# Covering a helix, a strand face and their loops on a DUF1330 protein

The surface covered here is a mixed one. Part of a helix offers mostly greasy side chains with a few polar ones among them, neighbouring strands add both charged and nonpolar residues, and flexible loops frame the two. The target is a DUF1330 domain-containing protein from Pseudomonadota, and the sequence shown may be only one domain of it. The binder is an antibody Fv, made of a VH and a VL chain. The structures and the binding outcomes alike are computed; no measured affinity supports them.

Target sequence: MTDRYILVNGKVKPEPDLLKWTAWFEAADRQVARTTCGEYVVSTVFLGEDHSFGEGPPLIFETMVFPLGEWNQQDMNRYSTLEQAKAGHADMVKNWTGGKS

Starting binder, VH and VL: VH: QVQLVESGGVVVQPGGSLRLSCAASGFTFSEAIMHWVRQAPGKGLEWVSLIDPRGDEIHYSDSVKGRFTISRDNSKNSLYLQMNSLRTEDTALYYCAKLEPGRYPYDPTLAWGQGTLVTVSS VL: QSVLTQPPSASGTPGQRVTISCSGSSAWDVRMPINWYQHLPGTAPKLLIYSNDKRPSGVPDRFSGSKSGTSASLAISGLQSEDEADYYCAAGVSSILVVFGGGTKLTVL

Predicted structure:
Amino acid sequence: MTDRYILVNGKVKPEPDLLKWTAWFEAADRQVARTTCGEYVVSTVFLGEDHSFGEGPPLIFETMVFPLGEWNQQDMNRYSTLEQAKAGHADMVKNWTGGKS
Amino acid sequence: QVQLVESGGVVVQPGGSLRLSCAASGFTFSEAIMHWVRQAPGKGLEWVSLIDPRGDEIHYSDSVKGRFTISRDNSKNSLYLQMNSLRTEDTALYYCAKLEPGRYPYDPTLAWGQGTLVTVSS
Amino acid sequence: QSVLTQPPSASGTPGQRVTISCSGSSAWDVRMPINWYQHLPGTAPKLLIYSNDKRPSGVPDRFSGSKSGTSASLAISGLQSEDEADYYCAAGVSSILVVFGGGTKLTVL
Repeated sequence: MTDRYILVNGKVKPEPDLLKWTAWFEAADRQVARTTCGEYVVSTVFLGEDHSFGEGPPLIFETMVFPLGEWNQQDMNRYSTLEQAKAGHADMVKNWTGGKS
Repeated sequence: QVQLVESGGVVVQPGGSLRLSCAASGFTFSEAIMHWVRQAPGKGLEWVSLIDPRGDEIHYSDSVKGRFTISRDNSKNSLYLQMNSLRTEDTALYYCAKLEPGRYPYDPTLAWGQGTLVTVSS
Repeated sequence: QSVLTQPPSASGTPGQRVTISCSGSSAWDVRMPINWYQHLPGTAPKLLIYSNDKRPSGVPDRFSGSKSGTSASLAISGLQSEDEADYYCAAGVSSILVVFGGGTKLTVL
């Protein structure tokens, strides 16, 4: 079973109804942060699905780095909470502001 | 190569029942997420239902929930759609489809059968 | 109120280049690649473009896709009469569910 979640006032809440989840997912502001670092974008979003598939907290937030105007992933991290995602975004920006890794 | 062959579409009266079948070959059926998608005359594609490989995760569109039942028999490489309490708006070409997982979770595509026509009319 | 909005129709003459647009919501980013399906009446829908701009084997290179921000486009160059079909953009909104645009009926004049 794929575990799905929504954000309500910054809190992660389960939503097992696929159609309700999809409607929320399509309409919601899922962007946590977006920062342009020279030729790259650092983008952090709420994924809405658990990507862990194992024991432990769900991995439902993701930071991704890709070239400005392109679709190629350069770097990626995942997190379980909004607070972790905000901190992870800042760390990724720091790493990519200092140049390519 | 993926092959999907739907069957069982006929003309039925409103309130009737019908079971559609889809025979699969060319891939490991027991590992695939399967869908039913339909197209009513003059309308676009409408997702109907999906079932995961083990039958543990099953979902329906609101338009069919409570009336249609998706099922699978992995030993026969077959997908089914039991349609009860049929309505005229269920008239459509019904497609069996295999989910092709993408490189990333948000990039799936579908591989399709040829469809089987269900006509619900009095 | 679909996430994916397409014009209901498009037209062109043989040899022309035609584009079909697909617009998504502002929450849509690089993580939601667009796929395109060609649907000829009476046949299976055919995957034409995946991952925004990639063609499956057997799809002619006169079909091309692109995506910029929340907007995607299917282009058909050298338009031919057999290109008259319905065209759907689609996206995965989860690992298991694909959603479709409303479709565009392409008429070749």

Residues are numbered sequentially along each chain. In the starting model, VL CDR1 and CDR3 cover much of the target's helix, around L18, T22, F25 and E26. VL R31 reaches the strand residues E62 and V45. VH CDR2 sits near the target's M1, R4 and L18, while VH CDR3 approaches L47, E62 and M64.

## The strand face and the loop beside it

The first variant combines VL R31K with VH Y106H. R31, in CDR1, forms a salt bridge with the target's E62, hydrogen-bonds to S43 and to the backbones of S43 and E62, and lies against V45 and M64. Y106, in CDR3, hydrogen-bonds to the backbone of L47. In this binder, R31K/Y106H is predicted to reduce binding. Neither new side chain has a dependable modelled position. Lysine keeps the positive charge but is probably less able than arginine to hold several polar partners at once. Histidine could equally be at fault, since the two mutations are not separated. Neither is carried forward.

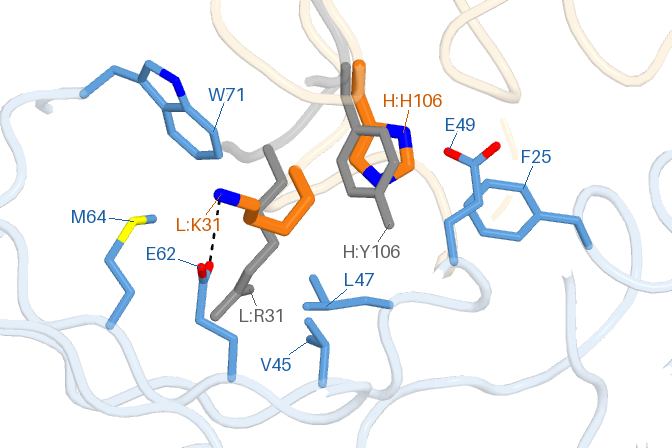
Close-up of VL R31K and VH Y106H near target residues L47, E62 and M64, with old side chains in gray, new ones in orange and the target's residues in blue. Throughout, dashed lines are the polar contacts of just the one model drawn; the text counts only contacts that most of the models share.

The next variant is VL S95F, in CDR3. The serine makes one contact, a hydrogen bond from its own backbone to the target's E49. Once S95F is made, the interaction with the target is predicted to be strengthened. The backbone hydrogen bond remains, and the phenylalanine ring now lies against T2, E49, H51 and F53. The likely reason is size: a large aromatic ring covers loop surface that serine cannot reach. S95F is carried forward.

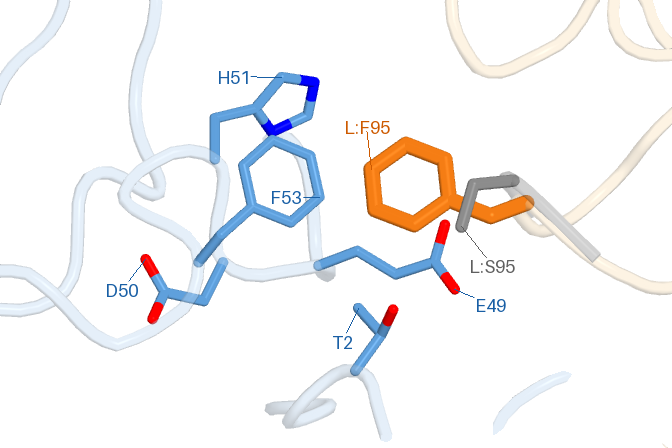
Close-up of VL S95F beside target residues T2, E49, H51 and F53.

VH Y106F follows, on its own. In the best design so far, Y106 rests against the target's F25 and hydrogen-bonds to the backbone of L47. So, the Y106F variant versus the best design so far: the two are predicted to bind about the same. Phenylalanine lacks the hydroxyl, the hydrogen bond is gone, and the ring makes only marginal contact with L47 and E49. That hydrogen bond therefore seems to contribute little overall. The tyrosine stays.

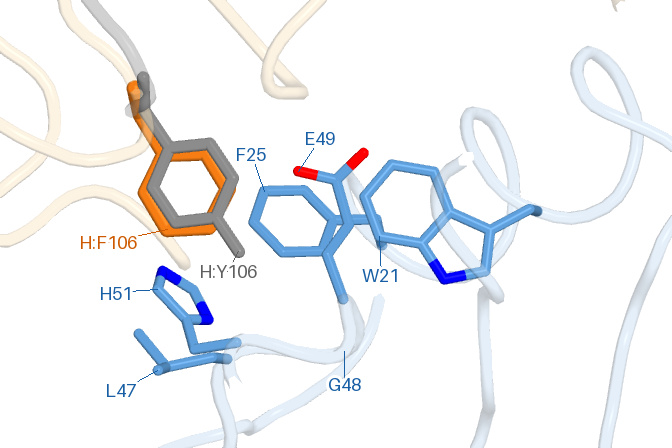
Close-up of VH Y106F near target residues F25, L47 and E49.

## From the helix to the charged loop

The next variant joins VH H59F to VL I96Q. H59, in CDR2, sits against the target's L18, and I96, in CDR3, against R4. If the binder undergoes H59F/I96Q, its complex with the target is expected to form less readily. Neither replacement is placed reliably. Glutamine may give up some of the nonpolar contact that isoleucine makes, but the pair does not show which mutation does the harm. Both are dropped.

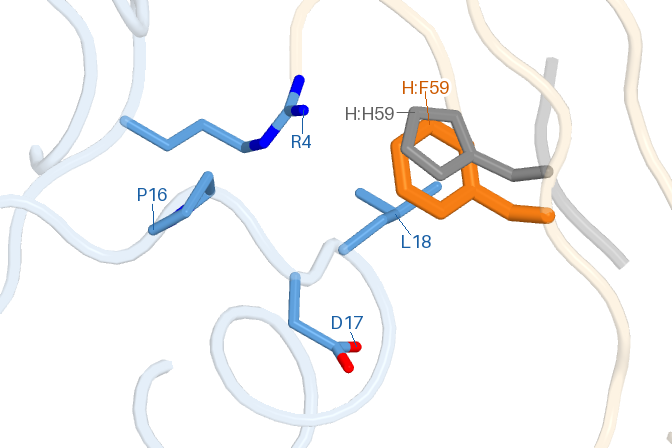
Close-up of VH H59F near target residues R4, D17 and L18.

VL D29E changes a CDR1 aspartate that forms a salt bridge with the target's R30. In this binder, D29E is not predicted to alter binding appreciably. The glutamate pairs with R34 instead of R30. Elsewhere, VH Y106 gains contact with H51 and VL R31 loses its contact with M64. The charge is unchanged and the side chain longer, so one arginine partner probably substitutes for another. The aspartate stays.

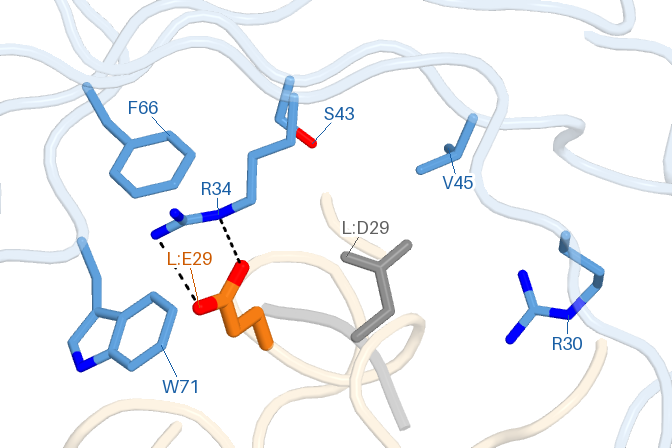
Close-up of VL D29E near target residues R30 and R34.

The next variant is R31K/L97R, both in VL. R31 has the strand contacts described earlier, and L97, in CDR3, lies against the target's L18 and T22. Once R31K/L97R is made, the interaction with the target is predicted to be badly undermined. Neither new side chain has a trustworthy position. A charged arginine is probably a poor replacement for leucine beside L18, though the lysine may share the blame. The best design so far is unchanged.

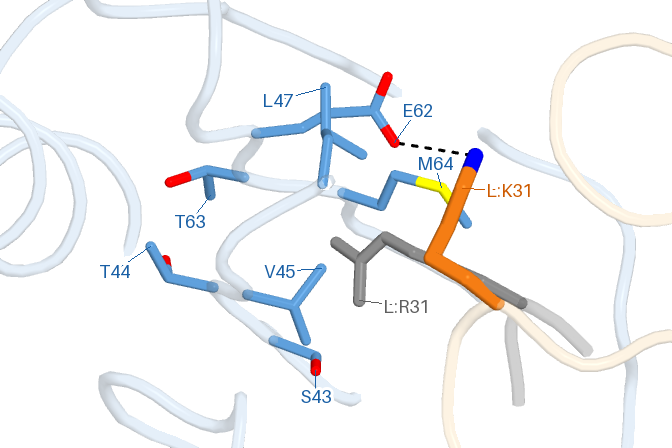
Close-up of VL R31K near target residues S43, V45, E62 and M64.

VL D29L returns to the aspartate that pairs with the target's R30, this time removing its charge. So, the D29L variant versus the best design so far: they are predicted to bind about the same. The leucine has no lasting contact with the target. VL V30 also loses its contact with W71, and VL R31 its hydrogen bond to the backbone of E62. The contact losses alone would not suggest a neutral result; perhaps the salt bridge adds little net benefit. D29 is retained.

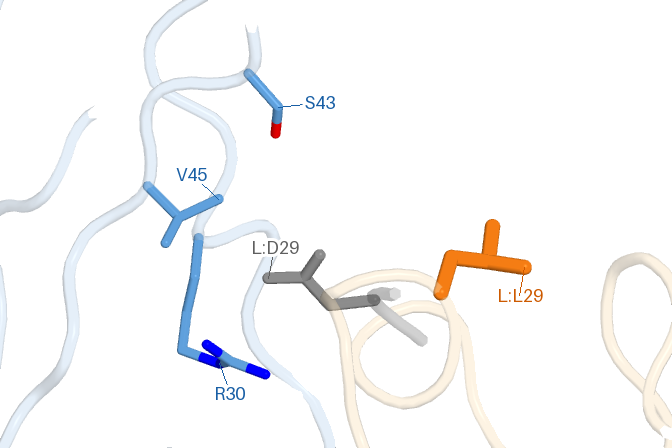
Close-up of VL D29L near target residues R30, S43 and V45.

## The strand anchor, the helix and the N-terminal edge

VL R31S tests the CDR1 arginine alone. R31 still bridges to the target's E62, hydrogen-bonds around S43 and lies against V45 and M64. If the binder undergoes R31S, its complex with the target is expected to form less readily. The serine's position is uncertain, but its side chain is short and uncharged, so it cannot replace the salt bridge to E62. With no second mutation present, this loss belongs to position 31. The arginine stays.

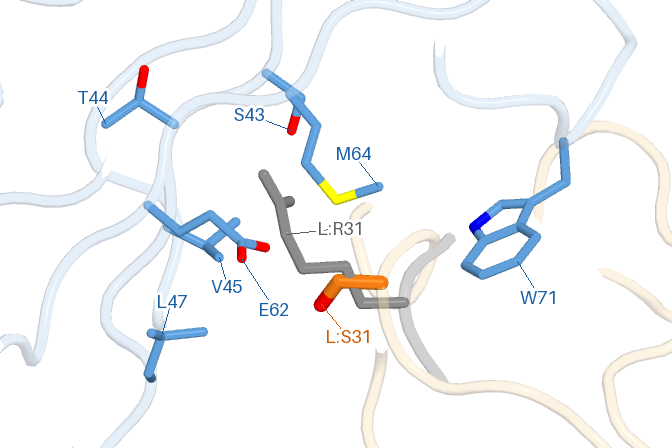
Close-up of VL R31S near target residues S43, V45, E62 and M64.

VH H59L likewise stands alone. The histidine, in CDR2, touches the target's L18. In this binder, H59L is predicted to reduce binding strongly. The leucine has no reliable modelled position, and the contacts do not explain the size of the loss: a nonpolar side chain might have been expected to suit L18. H59 is kept.

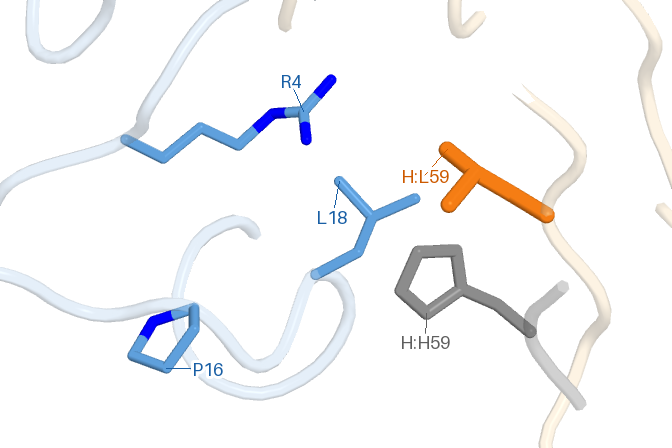
Close-up of VH H59L near target residues R4, P16 and L18.

The next variant pairs D29N with F95N, both in VL. D29 forms its salt bridge with the target's R30, while F95 covers T2, E49, H51 and F53. Once D29N/F95N is made, the interaction with the target is predicted to be undermined. Neither asparagine is placed with confidence. Because D29E and D29L each leave predicted binding about the same, the loss of the large ring at 95 is the likelier cause, but D29N is never tried alone. Neither mutation is adopted.

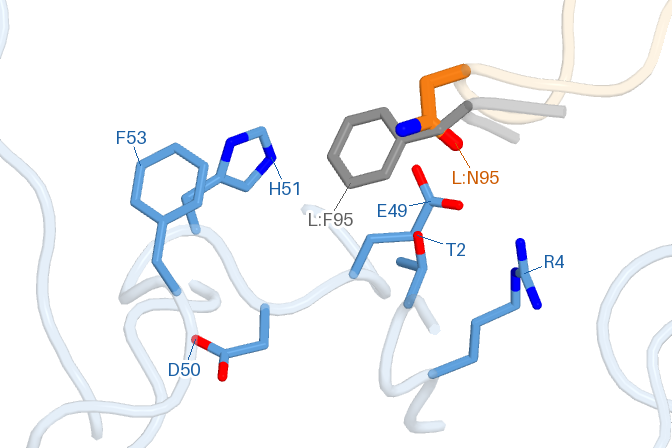
Close-up of VL F95N near target residues T2, E49, H51 and F53.

VH E57R and VL V93Y come next, together. E57, in CDR2, forms a salt bridge with the target's R4. V93, in CDR3, lies against T22, F25 and E26 on the helix. So, the E57R/V93Y variant versus the best design so far: the variant is predicted to bind far more weakly. No dependable contacts are modelled for either new residue. E57R puts a positive charge where a negative one faced R4, so repulsion is a plausible contributor. The bulkier tyrosine may matter too, and the pair cannot apportion the loss. E57 and V93 remain.

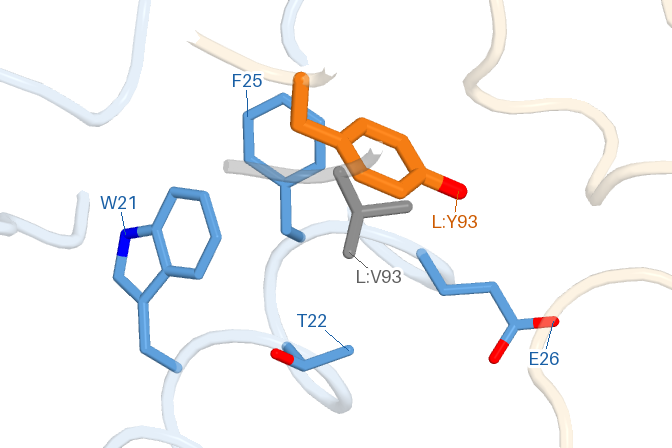
Close-up of VL V93Y near target residues T22, F25 and E26.

VL L97K tests the leucine that sits against the target's L18 and T22, now with no companion mutation. If the binder undergoes L97K, its complex with the target is expected to form far less readily. The lysine's position is unresolved, but a charged side chain is probably costly where leucine had nonpolar contact. L97 stays.

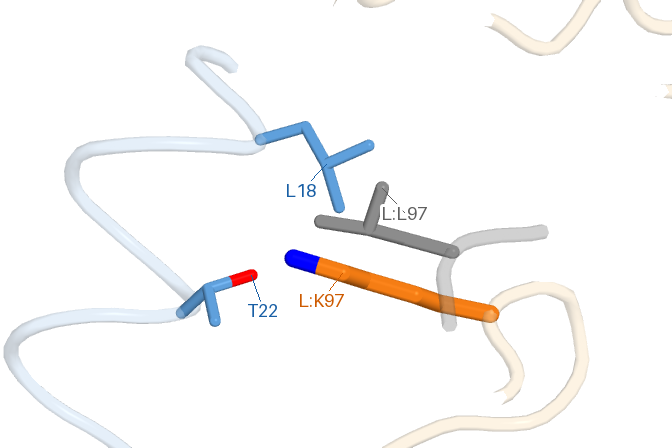
Close-up of VL L97K near target residues L18 and T22.

## The heavy-chain CDR3 and the light-chain CDR1

The next variant combines VH P105Y with VL M32I. P105, in CDR3, touches the target's H51, and M32, in CDR1, rests against F25. In this binder, P105Y/M32I is predicted to boost binding. Y105 now contacts E62 and M64, while I32 keeps the contact with F25. There are losses as well: VL R31 no longer hydrogen-bonds to the backbone of E62, and VL V93 leaves E26. The larger tyrosine probably covers more of the strand face, but the gain belongs to the pair. Both mutations are carried forward.

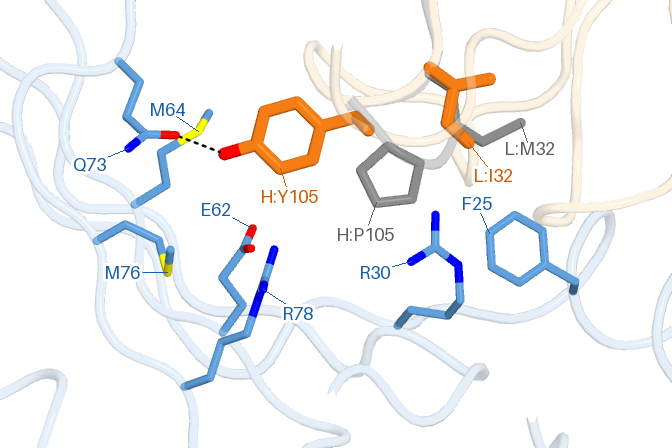
Close-up of VH P105Y and VL M32I near target residues F25, E62 and M64.

VH R103D and VL V30E are then made together. R103, in CDR3, has no stable contact with the target; V30, in CDR1, lies against F66 and W71. Once R103D/V30E is made, the interaction with the target is predicted to be strengthened. D103 also lacks a stable contact. E30 keeps its place against F66 and W71 and adds a salt bridge with R34, a likely source of benefit, although R103D cannot be ruled out. Both are carried forward.

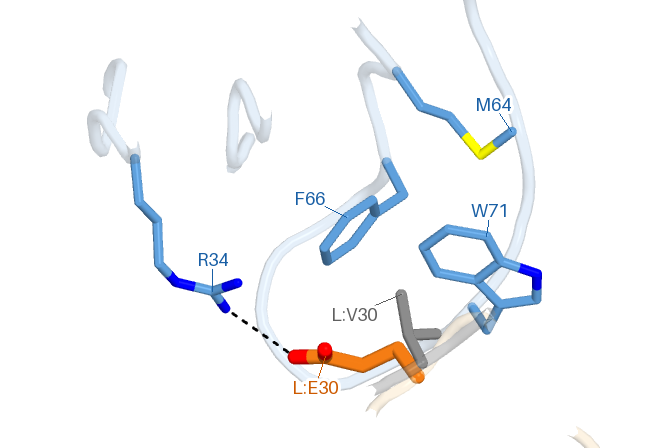
Close-up of VL V30E near target residues R34, F66 and W71.

VL P33L changes a CDR1 proline that has no steady contact with the target. So, the P33L variant versus the best design so far: the variant is predicted to bind tighter. L33 now lies against W71, and the side chain of VL W28 gains a hydrogen bond to the backbone of E26. In exchange, VL A27 loses its contacts with E26 and R30, and VL V93 its contact with T22. Added nonpolar contact with W71 probably outweighs these losses. P33L is carried forward.

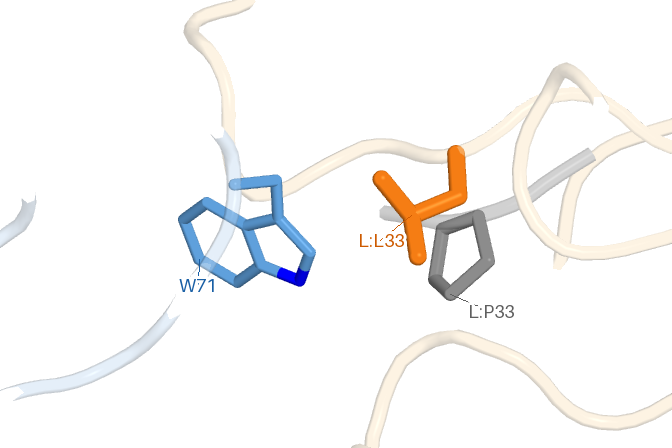
Close-up of VL P33L near target residue W71.

The overall best design therefore carries VH R103D/P105Y and VL V30E/M32I/P33L/S95F, and is predicted to bind far more strongly than the starting binder.

Final binder, VH and VL: VH: QVQLVESGGVVVQPGGSLRLSCAASGFTFSEAIMHWVRQAPGKGLEWVSLIDPRGDEIHYSDSVKGRFTISRDNSKNSLYLQMNSLRTEDTALYYCAKLEPGDYYYDPTLAWGQGTLVTVSS VL: QSVLTQPPSASGTPGQRVTISCSGSSAWDERILINWYQHLPGTAPKLLIYSNDKRPSGVPDRFSGSKSGTSASLAISGLQSEDEADYYCAAGVSFILVVFGGGTKLTVL

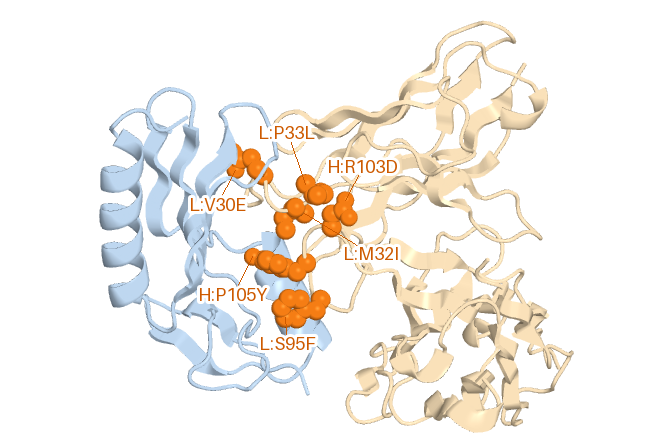
The whole final complex, with the target in pale blue, the binder in pale orange and the side chains that differ from the start as orange spheres.

## What this target wants from a binder

The predictions favor a firm hold at a few positions. At VL 31, facing the target's E62 and S43, they favor arginine: serine alone weakens predicted binding, and lysine appears only in weakened pairs. At VL 97, against L18 and T22, they favor leucine and argue against positive charge, clearly for lysine and less certainly for arginine. At VL 95, a large aromatic ring suits the loop around H51 and F53, while small polar residues look less suitable.

VH 59 is best left as histidine. Leucine alone is strongly disfavored, phenylalanine fares poorly in a pair, and the reason is unclear. Near R4, a negative charge at VH 57 makes sense, though the reversed charge was tried only alongside V93Y.

Leucine at VL 33 is favored beside W71. Glutamate at VL 30, near R34, and tyrosine at VH 105, near E62 and M64, also look useful, but each arrived with a partner mutation. VL 29 and VH 106 tolerate some change: losing a salt bridge at the first, or a hydrogen bond at the second, need not weaken predicted binding. A contact's presence is not proof of its importance.